The target was acyl carrier protein from Clostridia.

Target sequence: MMFEKIVDKLSEYLKVDKSAITMDTNIRTDLGADSLTVVELLFALEQEYGITIPDDVVESLETVGSLVEYLEKVVK

Starting nanobody, numbered sequentially along the chain: EVQLVESGGGLVQAGGSLRLSCAASGFTVEYALTYWYRQAPGKEREWVAAITRPGITRYADSVKGRFTISRDNSKNTVYLQMNSLKPEDTAVYYCNVLTLNPDGNIVSYWGQGTQVTVSS

Here is the predicted structure of the unmutated complex.
């Protein structure tokens, strides 16, 4: 499932407990990710799934849930 | 000021090895995200490998098992070890470094590139 994959990536790049992450979790403010960590995460996902995430979509992503929903739309 | 200088390219026969270096000045590679890219003539630039600030490495499928990215913080240098080279690996190789400025915005830097030519 996409949520579980994203949570695994977040725990890998951040020192956070997977069980504390929900669809409403804010990646920057709740998990403390800086812009470079967000870039690292998104680039890894782009390469894994063979996609390109537009800059305007990146700027609008705030929660884990919004990232999950976007990826479910663009990844089969 | 930030400078990235790639080196270590050259001509090598298929099956051979090269080690590329990306020597950085003006910032500390430990605190940067570093990518290697390559661009063959007439093709788009493609991502090859990444090393993250905590040291997590990732590779494009086309190079997994043959290339290794590494970082030597004492020399402020990132390396790309390329083994089992194929003619398809012929390209100009670039290092790309992403850092944060004091405002928290990402700044991207590119080296001038180093040519790798793999003969059959």
């Amino acid at each position: 499932m996409m949520f579980e994959k994203i949570v695994d990536k977040l725990s890998e790049y951040l020192k956070v407990d997977k069980s504390a992450i929900t669809m409403d979790t804010n990646i920057r403010t709740d998990l403390g990710a800086d812009s470079l960590t967000v870039v690292e995460l998104l680039f890894a996902l782009e390469q894994e799934y063979g996609i390109t995430i537009p800059d305007d979509v990146v700027e609008s992503l705030e929660t884990v849930g919004s990232l999950v929903e976007y990826l479910e739309k663009v990844v089969k | 000021e930030v400078q990235l200088v790639e080196s270590g390219g050259g001509l090598v026969q298929a099956g051979g090895s090269l080690r590329l270096s990306c020597a950085a000045s003006g910032f500390t590679v430990e605190y940067a995200l570093t990518y290697w890219y390559r661009q063959a003539p007439g093709k788009e630039r493609e991502w090859v490998a990444a090393i993250t600030r905590p040291g997590i490495t990732r590779y494009a499928d086309s190079v997994k098992g043959r290339f290794t990215i590494s970082r030597d913080n004492s020399k402020n240098t990132v390396y790309l070890q390329m083994n089992s080279l194929k003619p398809e690996d012929t390209a100009v190789y670039y290092c790309n470094v992403l850092t944060l400025n004091p405002d928290g915005n990402i700044v991207s830097y590119w080296g001038q590139g180093t040519q790798v030519t793999v003969s059959s």

All structures and binding changes described here were predicted by a model rather than measured.

The first candidate, L33V in CDR1, was predicted to leave binding about the same. Valine touched target Leu36 and Glu40 as leucine had, suggesting that a shorter aliphatic side chain sufficed. The starting design remained the parent, the design on which further substitutions were made.

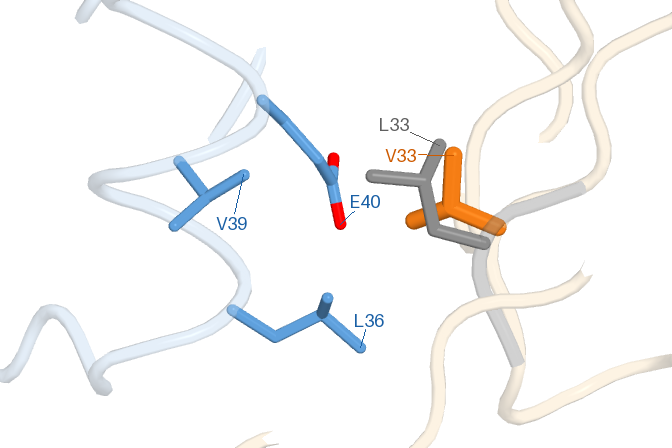
L33V beside target Leu36, Val39 and Glu40, with the old side chain gray, the new one orange and target residues blue. Throughout, dashed lines are the polar contacts of just the one model drawn; the text counts only contacts that most of the models share.

L33M/R53H/I106V made little difference to the modelled interface and was not kept. In CDR2, His53 gave up arginine's salt bridges to target Asp34 and Glu40 but hydrogen-bonded to Glu40, while binder Tyr31 gained a possibly compensating hydrogen bond to Asp34. Met33 exchanged target Leu36 for Phe43, and Val106 in CDR3 retained only target Ser35.

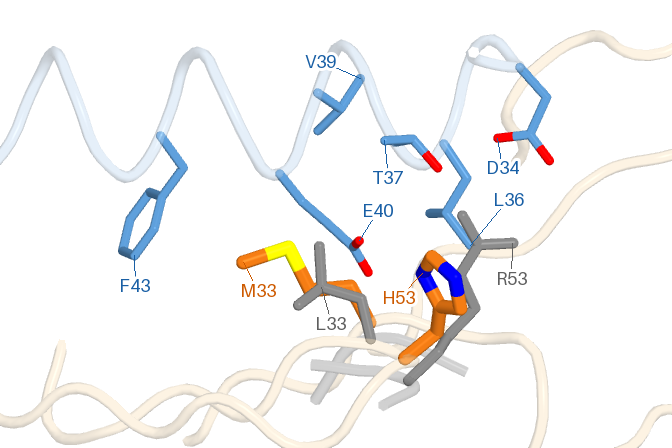
R53H and L33M with target Asp34, Leu36, Glu40 and Phe43.

T52E in CDR2 was predicted to strengthen binding and became the parent. Threonine had only rested against target Glu40, whereas the longer glutamate also reached target Tyr13 and hydrogen-bonded to it. Binder Pro54 gained contact with Tyr13, and Arg53 added a backbone hydrogen bond with Glu40. These gains apparently outweighed placing two negative charges close together.

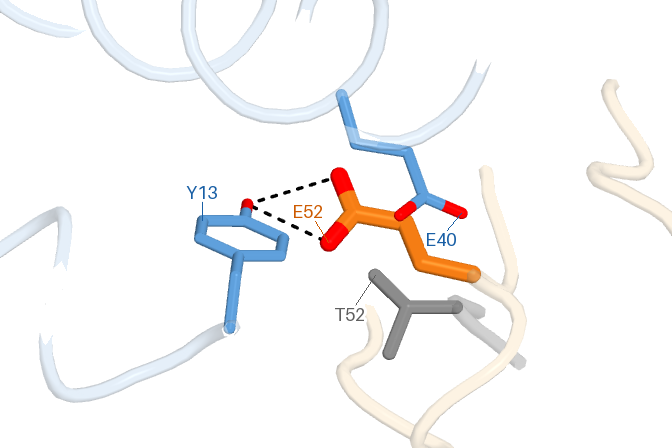
T52E with target Tyr13 and Glu40.

With L98Y in CDR3, the modelled interface deteriorated sharply. Leucine had contacted target Leu36; tyrosine instead met target Val39 and hydrogen-bonded to Asp55. Binder residues 52, 54 and 56 all lost their packing against target Tyr13, so accommodating the larger ring may have displaced CDR2.

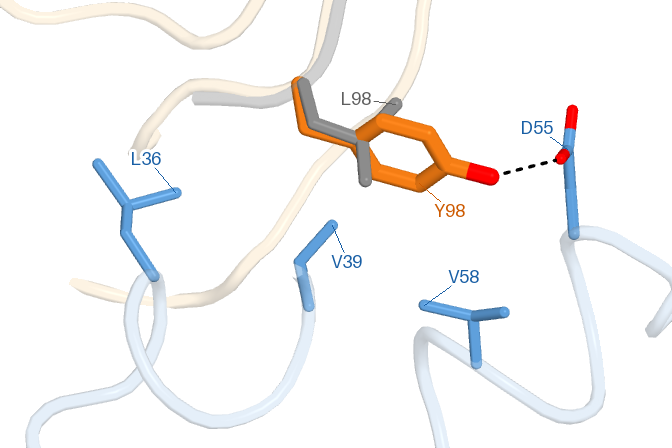
L98Y with target Leu36, Val39 and Asp55, the old binder superimposed on the new pose.

Y35A in CDR1 left predicted binding essentially unchanged and was not adopted. Tyrosine had lain against target Phe43, while alanine made no consistent contact and the nanobody docked differently. The ring seemed dispensable, although the altered pose complicated that reading.

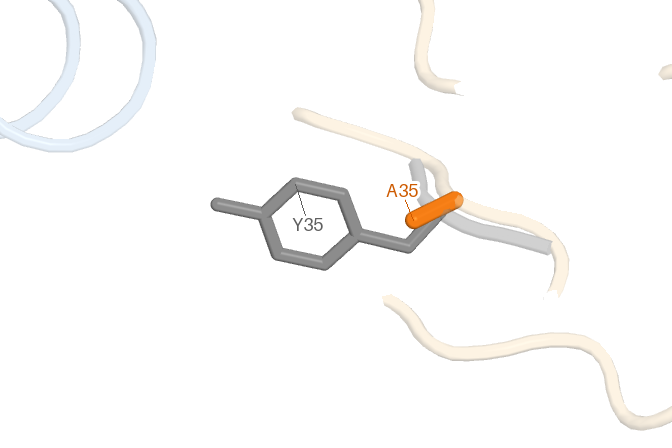
Y35A, with the old binder superimposed on the new pose and no target residue near enough to draw.

The CDR2 candidate A50M/R53Y/I56R was predicted to destabilize the complex severely. In the parent, Ala50 had grazed target Phe43, Arg53 had paired with target Asp34 and Glu40, and Ile56 had touched target Tyr13. The candidate could not be placed reliably, and no single substitution could be blamed.

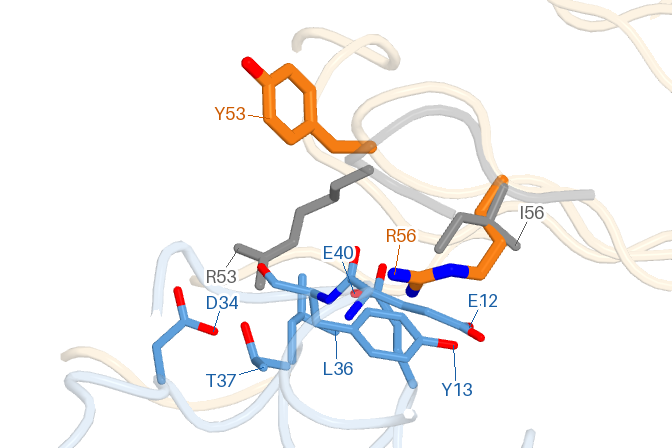
I56R and R53Y overlaid on the parent's pose, with target Glu12, Tyr13, Asp34 and Glu40.

L100R in CDR3 was far less likely to bind, by the model. Leucine had sat against target Asp34 and Leu36. Arginine might have been expected to pair with the aspartate, but no dependable pose emerged, hinting that nonpolar packing mattered more here than complementary charge.

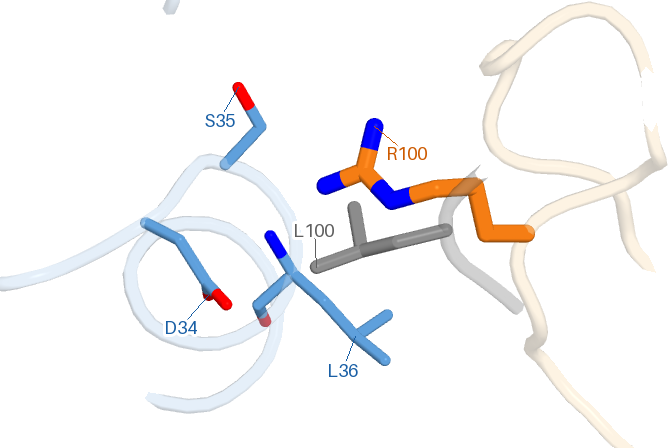
L100R with target Asp34, Ser35 and Leu36.

Y35R was predicted to weaken binding. Arginine found no lasting replacement for tyrosine's contact with target Phe43, and binder Leu98 lost target Leu36. Because alanine had been tolerated, the cost probably came from introducing a long, charged side chain rather than from removing the ring.

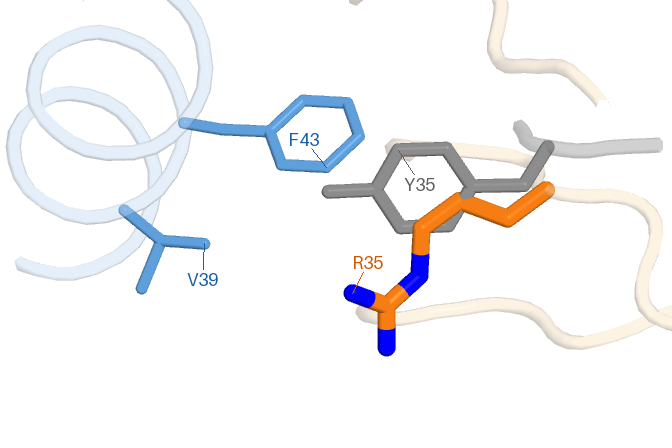
Y35R with target Val39 and Phe43.

P54I in CDR2 improved the modelled interface and was carried forward with T52E. Both proline and isoleucine contacted target Tyr13, so the contacts alone did not explain the gain. A closer fit to the ring or a less constrained backbone may have contributed.

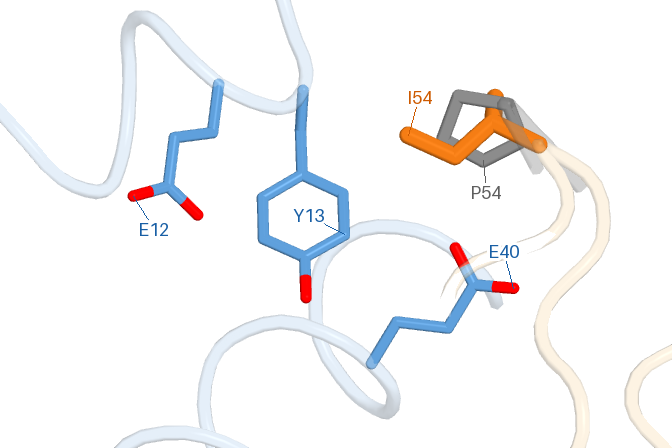
P54I with target Glu12, Tyr13 and Glu40.

E52A was predicted to impair binding. Alanine still touched target Tyr13 and Glu40 and removed the close pairing of like charges, but the hydrogen bonds to Tyr13 from binder residues 52 and 58 disappeared. Glutamate's advantage over both threonine and alanine thus seemed to lie in hydrogen bonding to this tyrosine.

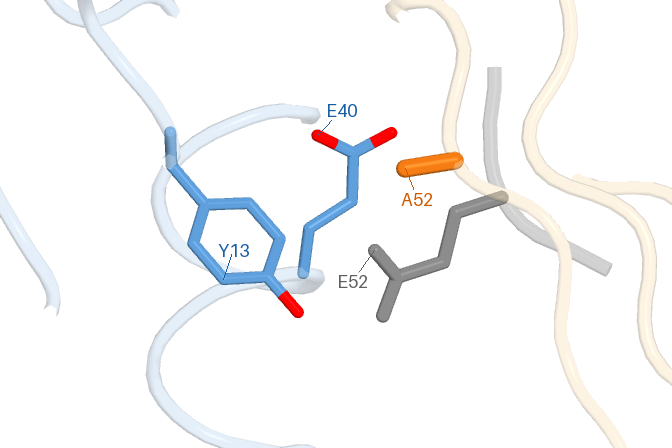
E52A with target Tyr13 and Glu40.

I56Y in CDR2 had no appreciable effect on predicted binding, and Ile56 was retained. Tyrosine preserved the contact with target Tyr13 and added one with Glu12, suggesting room for a larger uncharged residue but little benefit from it.

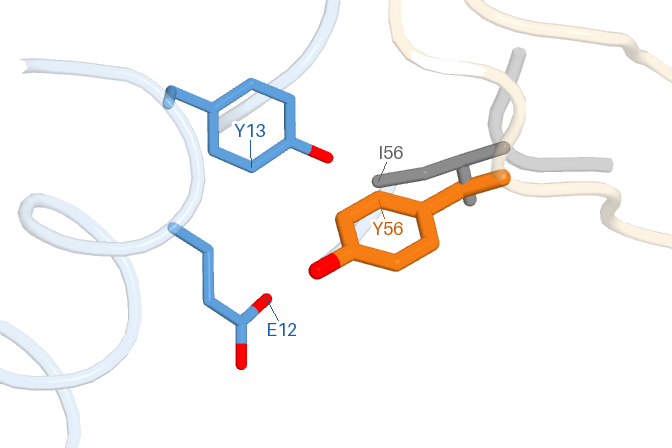
I56Y with target Glu12 and Tyr13.

R53L was predicted to weaken binding greatly. Leucine kept contact with target Leu36 and the backbone hydrogen bond with Glu40, but lost the salt bridges to Asp34 and Glu40 and the hydrogen bond to Thr37. Binder Ile54 and Ile56 also parted from target Tyr13. Since histidine had been tolerated alongside other substitutions, the position may have needed side-chain hydrogen bonding to this acidic patch more than arginine specifically.

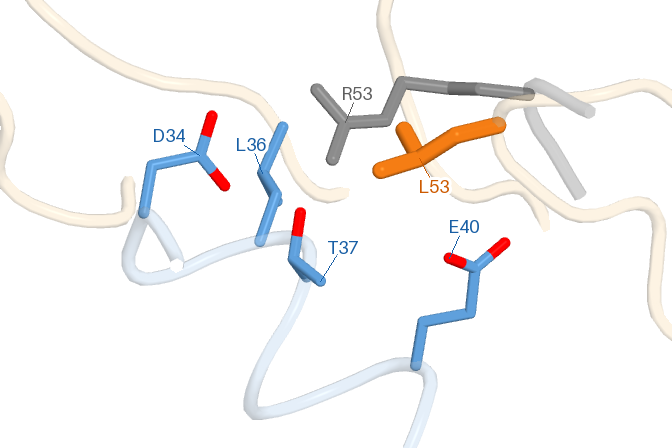
R53L with target Asp34, Leu36, Thr37 and Glu40.

The modelled interface deteriorated with I106Q. Isoleucine had covered target Ser35, Leu36 and Val39. Glutamine hydrogen-bonded to Ser35 and kept Leu36 but lost Val39, while binder Leu100 lost target Asp34. Valine had also lacked the Val39 contact in a tolerated combination, so glutamine's polarity or its effect on Leu100 was the likelier cause.

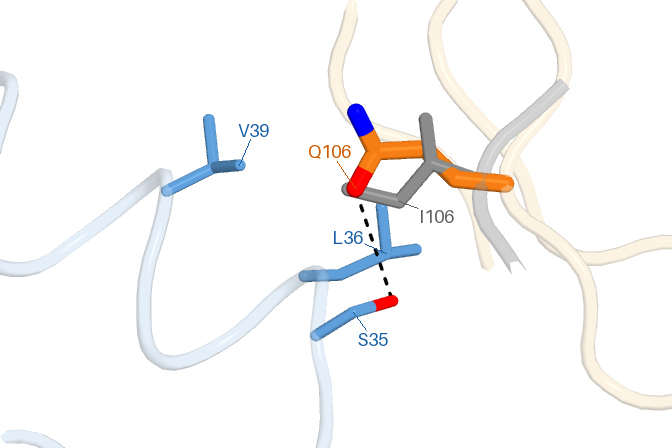
I106Q with target Ser35, Leu36 and Val39.

R58F/T99I/I106V was predicted to stabilize the complex, and all three substitutions entered the parent. In CDR2, Phe58 gave up arginine's hydrogen bond to target Tyr13, kept Phe43 and Ala44, and added Gln47. Residue 99 in CDR3 still only brushed target Leu36, and Val106 held Ser35 and Leu36 without Val39. Binder Ala50 and Arg53 gained packing against target Phe43 and Glu40, respectively. An aromatic ring plausibly suited the nonpolar helical surface around Phe43, but its contribution was not isolated.

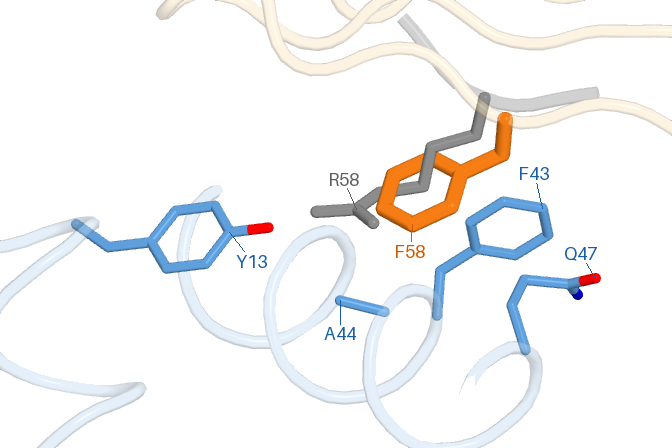
R58F with target Tyr13, Phe43, Ala44 and Gln47.

F58N made the nanobody less likely to bind, by the model. Asparagine still reached target Phe43 and Gln47 but not Ala44, consistent with a small polar amide covering this surface less well than a phenyl ring.

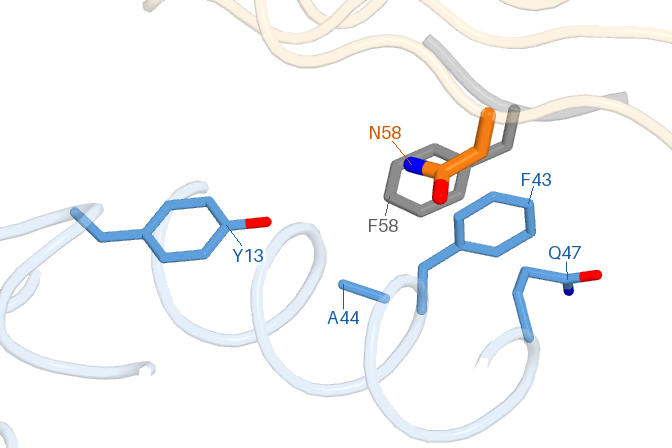
F58N with target Tyr13, Phe43, Ala44 and Gln47.

A50F/I56E/F58T was predicted to impair binding substantially. Phe50 touched target Phe43 as alanine had. Glu56 lost target Tyr13 and lay near the like-charged Glu12, and Thr58 kept target Gln47 but lost Phe43 and Ala44. Repulsion and reduced nonpolar contact may both have contributed, though the effects could not be separated.

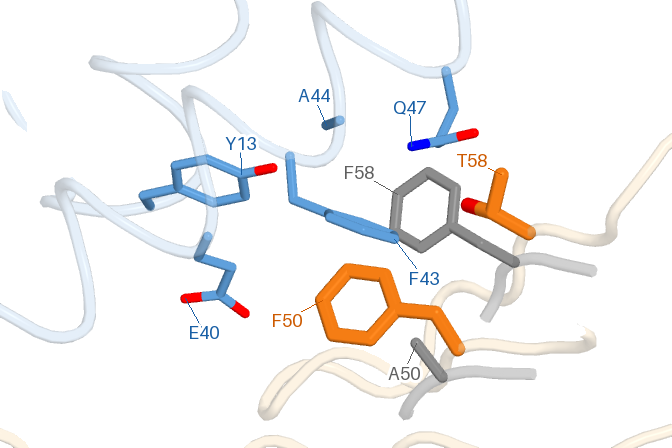
F58T and A50F with target Phe43, Ala44 and Gln47.

With L98G/I99P/L100F, the modelled interface deteriorated drastically. Binder Leu98 and Ile99 had made only marginal contacts, whereas Leu100 had rested against target Asp34 and Leu36. Adjacent glycine and proline could have reshaped CDR3, or phenylalanine could have fitted poorly, but without a trustworthy pose the cause stayed unresolved.

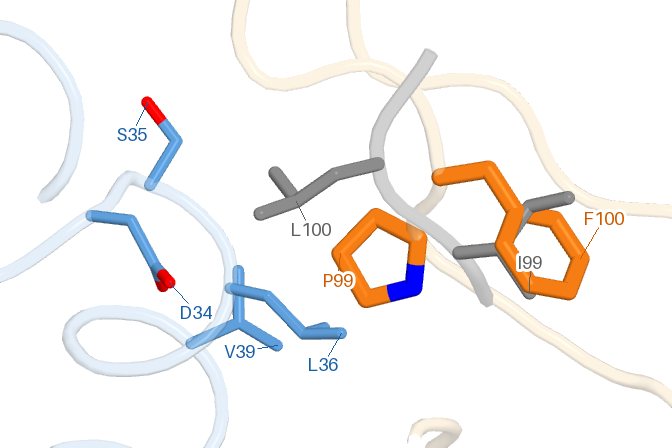
L100F and I99P overlaid on the parent's pose, with target Asp34, Ser35, Leu36 and Val39.

The best design carried T52E/P54I/R58F/T99I/I106V and was, by the model, far more likely to bind than the starting nanobody.

Final sequence: EVQLVESGGGLVQAGGSLRLSCAASGFTVEYALTYWYRQAPGKEREWVAAIERIGITFYADSVKGRFTISRDNSKNTVYLQMNSLKPEDTAVYYCNVLILNPDGNVVSYWGQGTQVTVSS

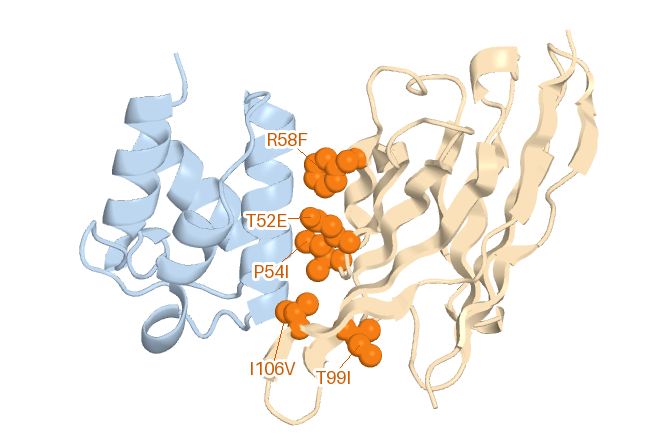
The final complex, with the target pale blue, the binder pale orange and side chains that differ from the start as orange spheres.

Overall, the predictions favored an interface carried largely by CDR2. Its polar contacts came from Glu52, hydrogen-bonded to target Tyr13, and from a hydrogen-bond donor at position 53, where arginine engaged target Asp34, Thr37 and Glu40. Around these, the model preferred hydrophobic side chains: isoleucine at 54 and isoleucine or tyrosine at 56 against target Tyr13, and phenylalanine at 58 over target Phe43, Ala44 and Gln47, a patch shared with framework Trp47. Near target Leu36, it favored aliphatic binder residues, with leucine at 98 and 100, leucine or valine at 33, and isoleucine or valine at 106.

The predictions disfavored alanine at 52, leucine at 53, arginine at 35 or 100, tyrosine at 98, and polar amides at 58 or 106. An acid at 56 and a glycine–proline pair in CDR3 were also suspect, although each was tested only with other substitutions. At 98 and 106, a new hydrogen bond did not make up for disturbed packing in the modelled complex.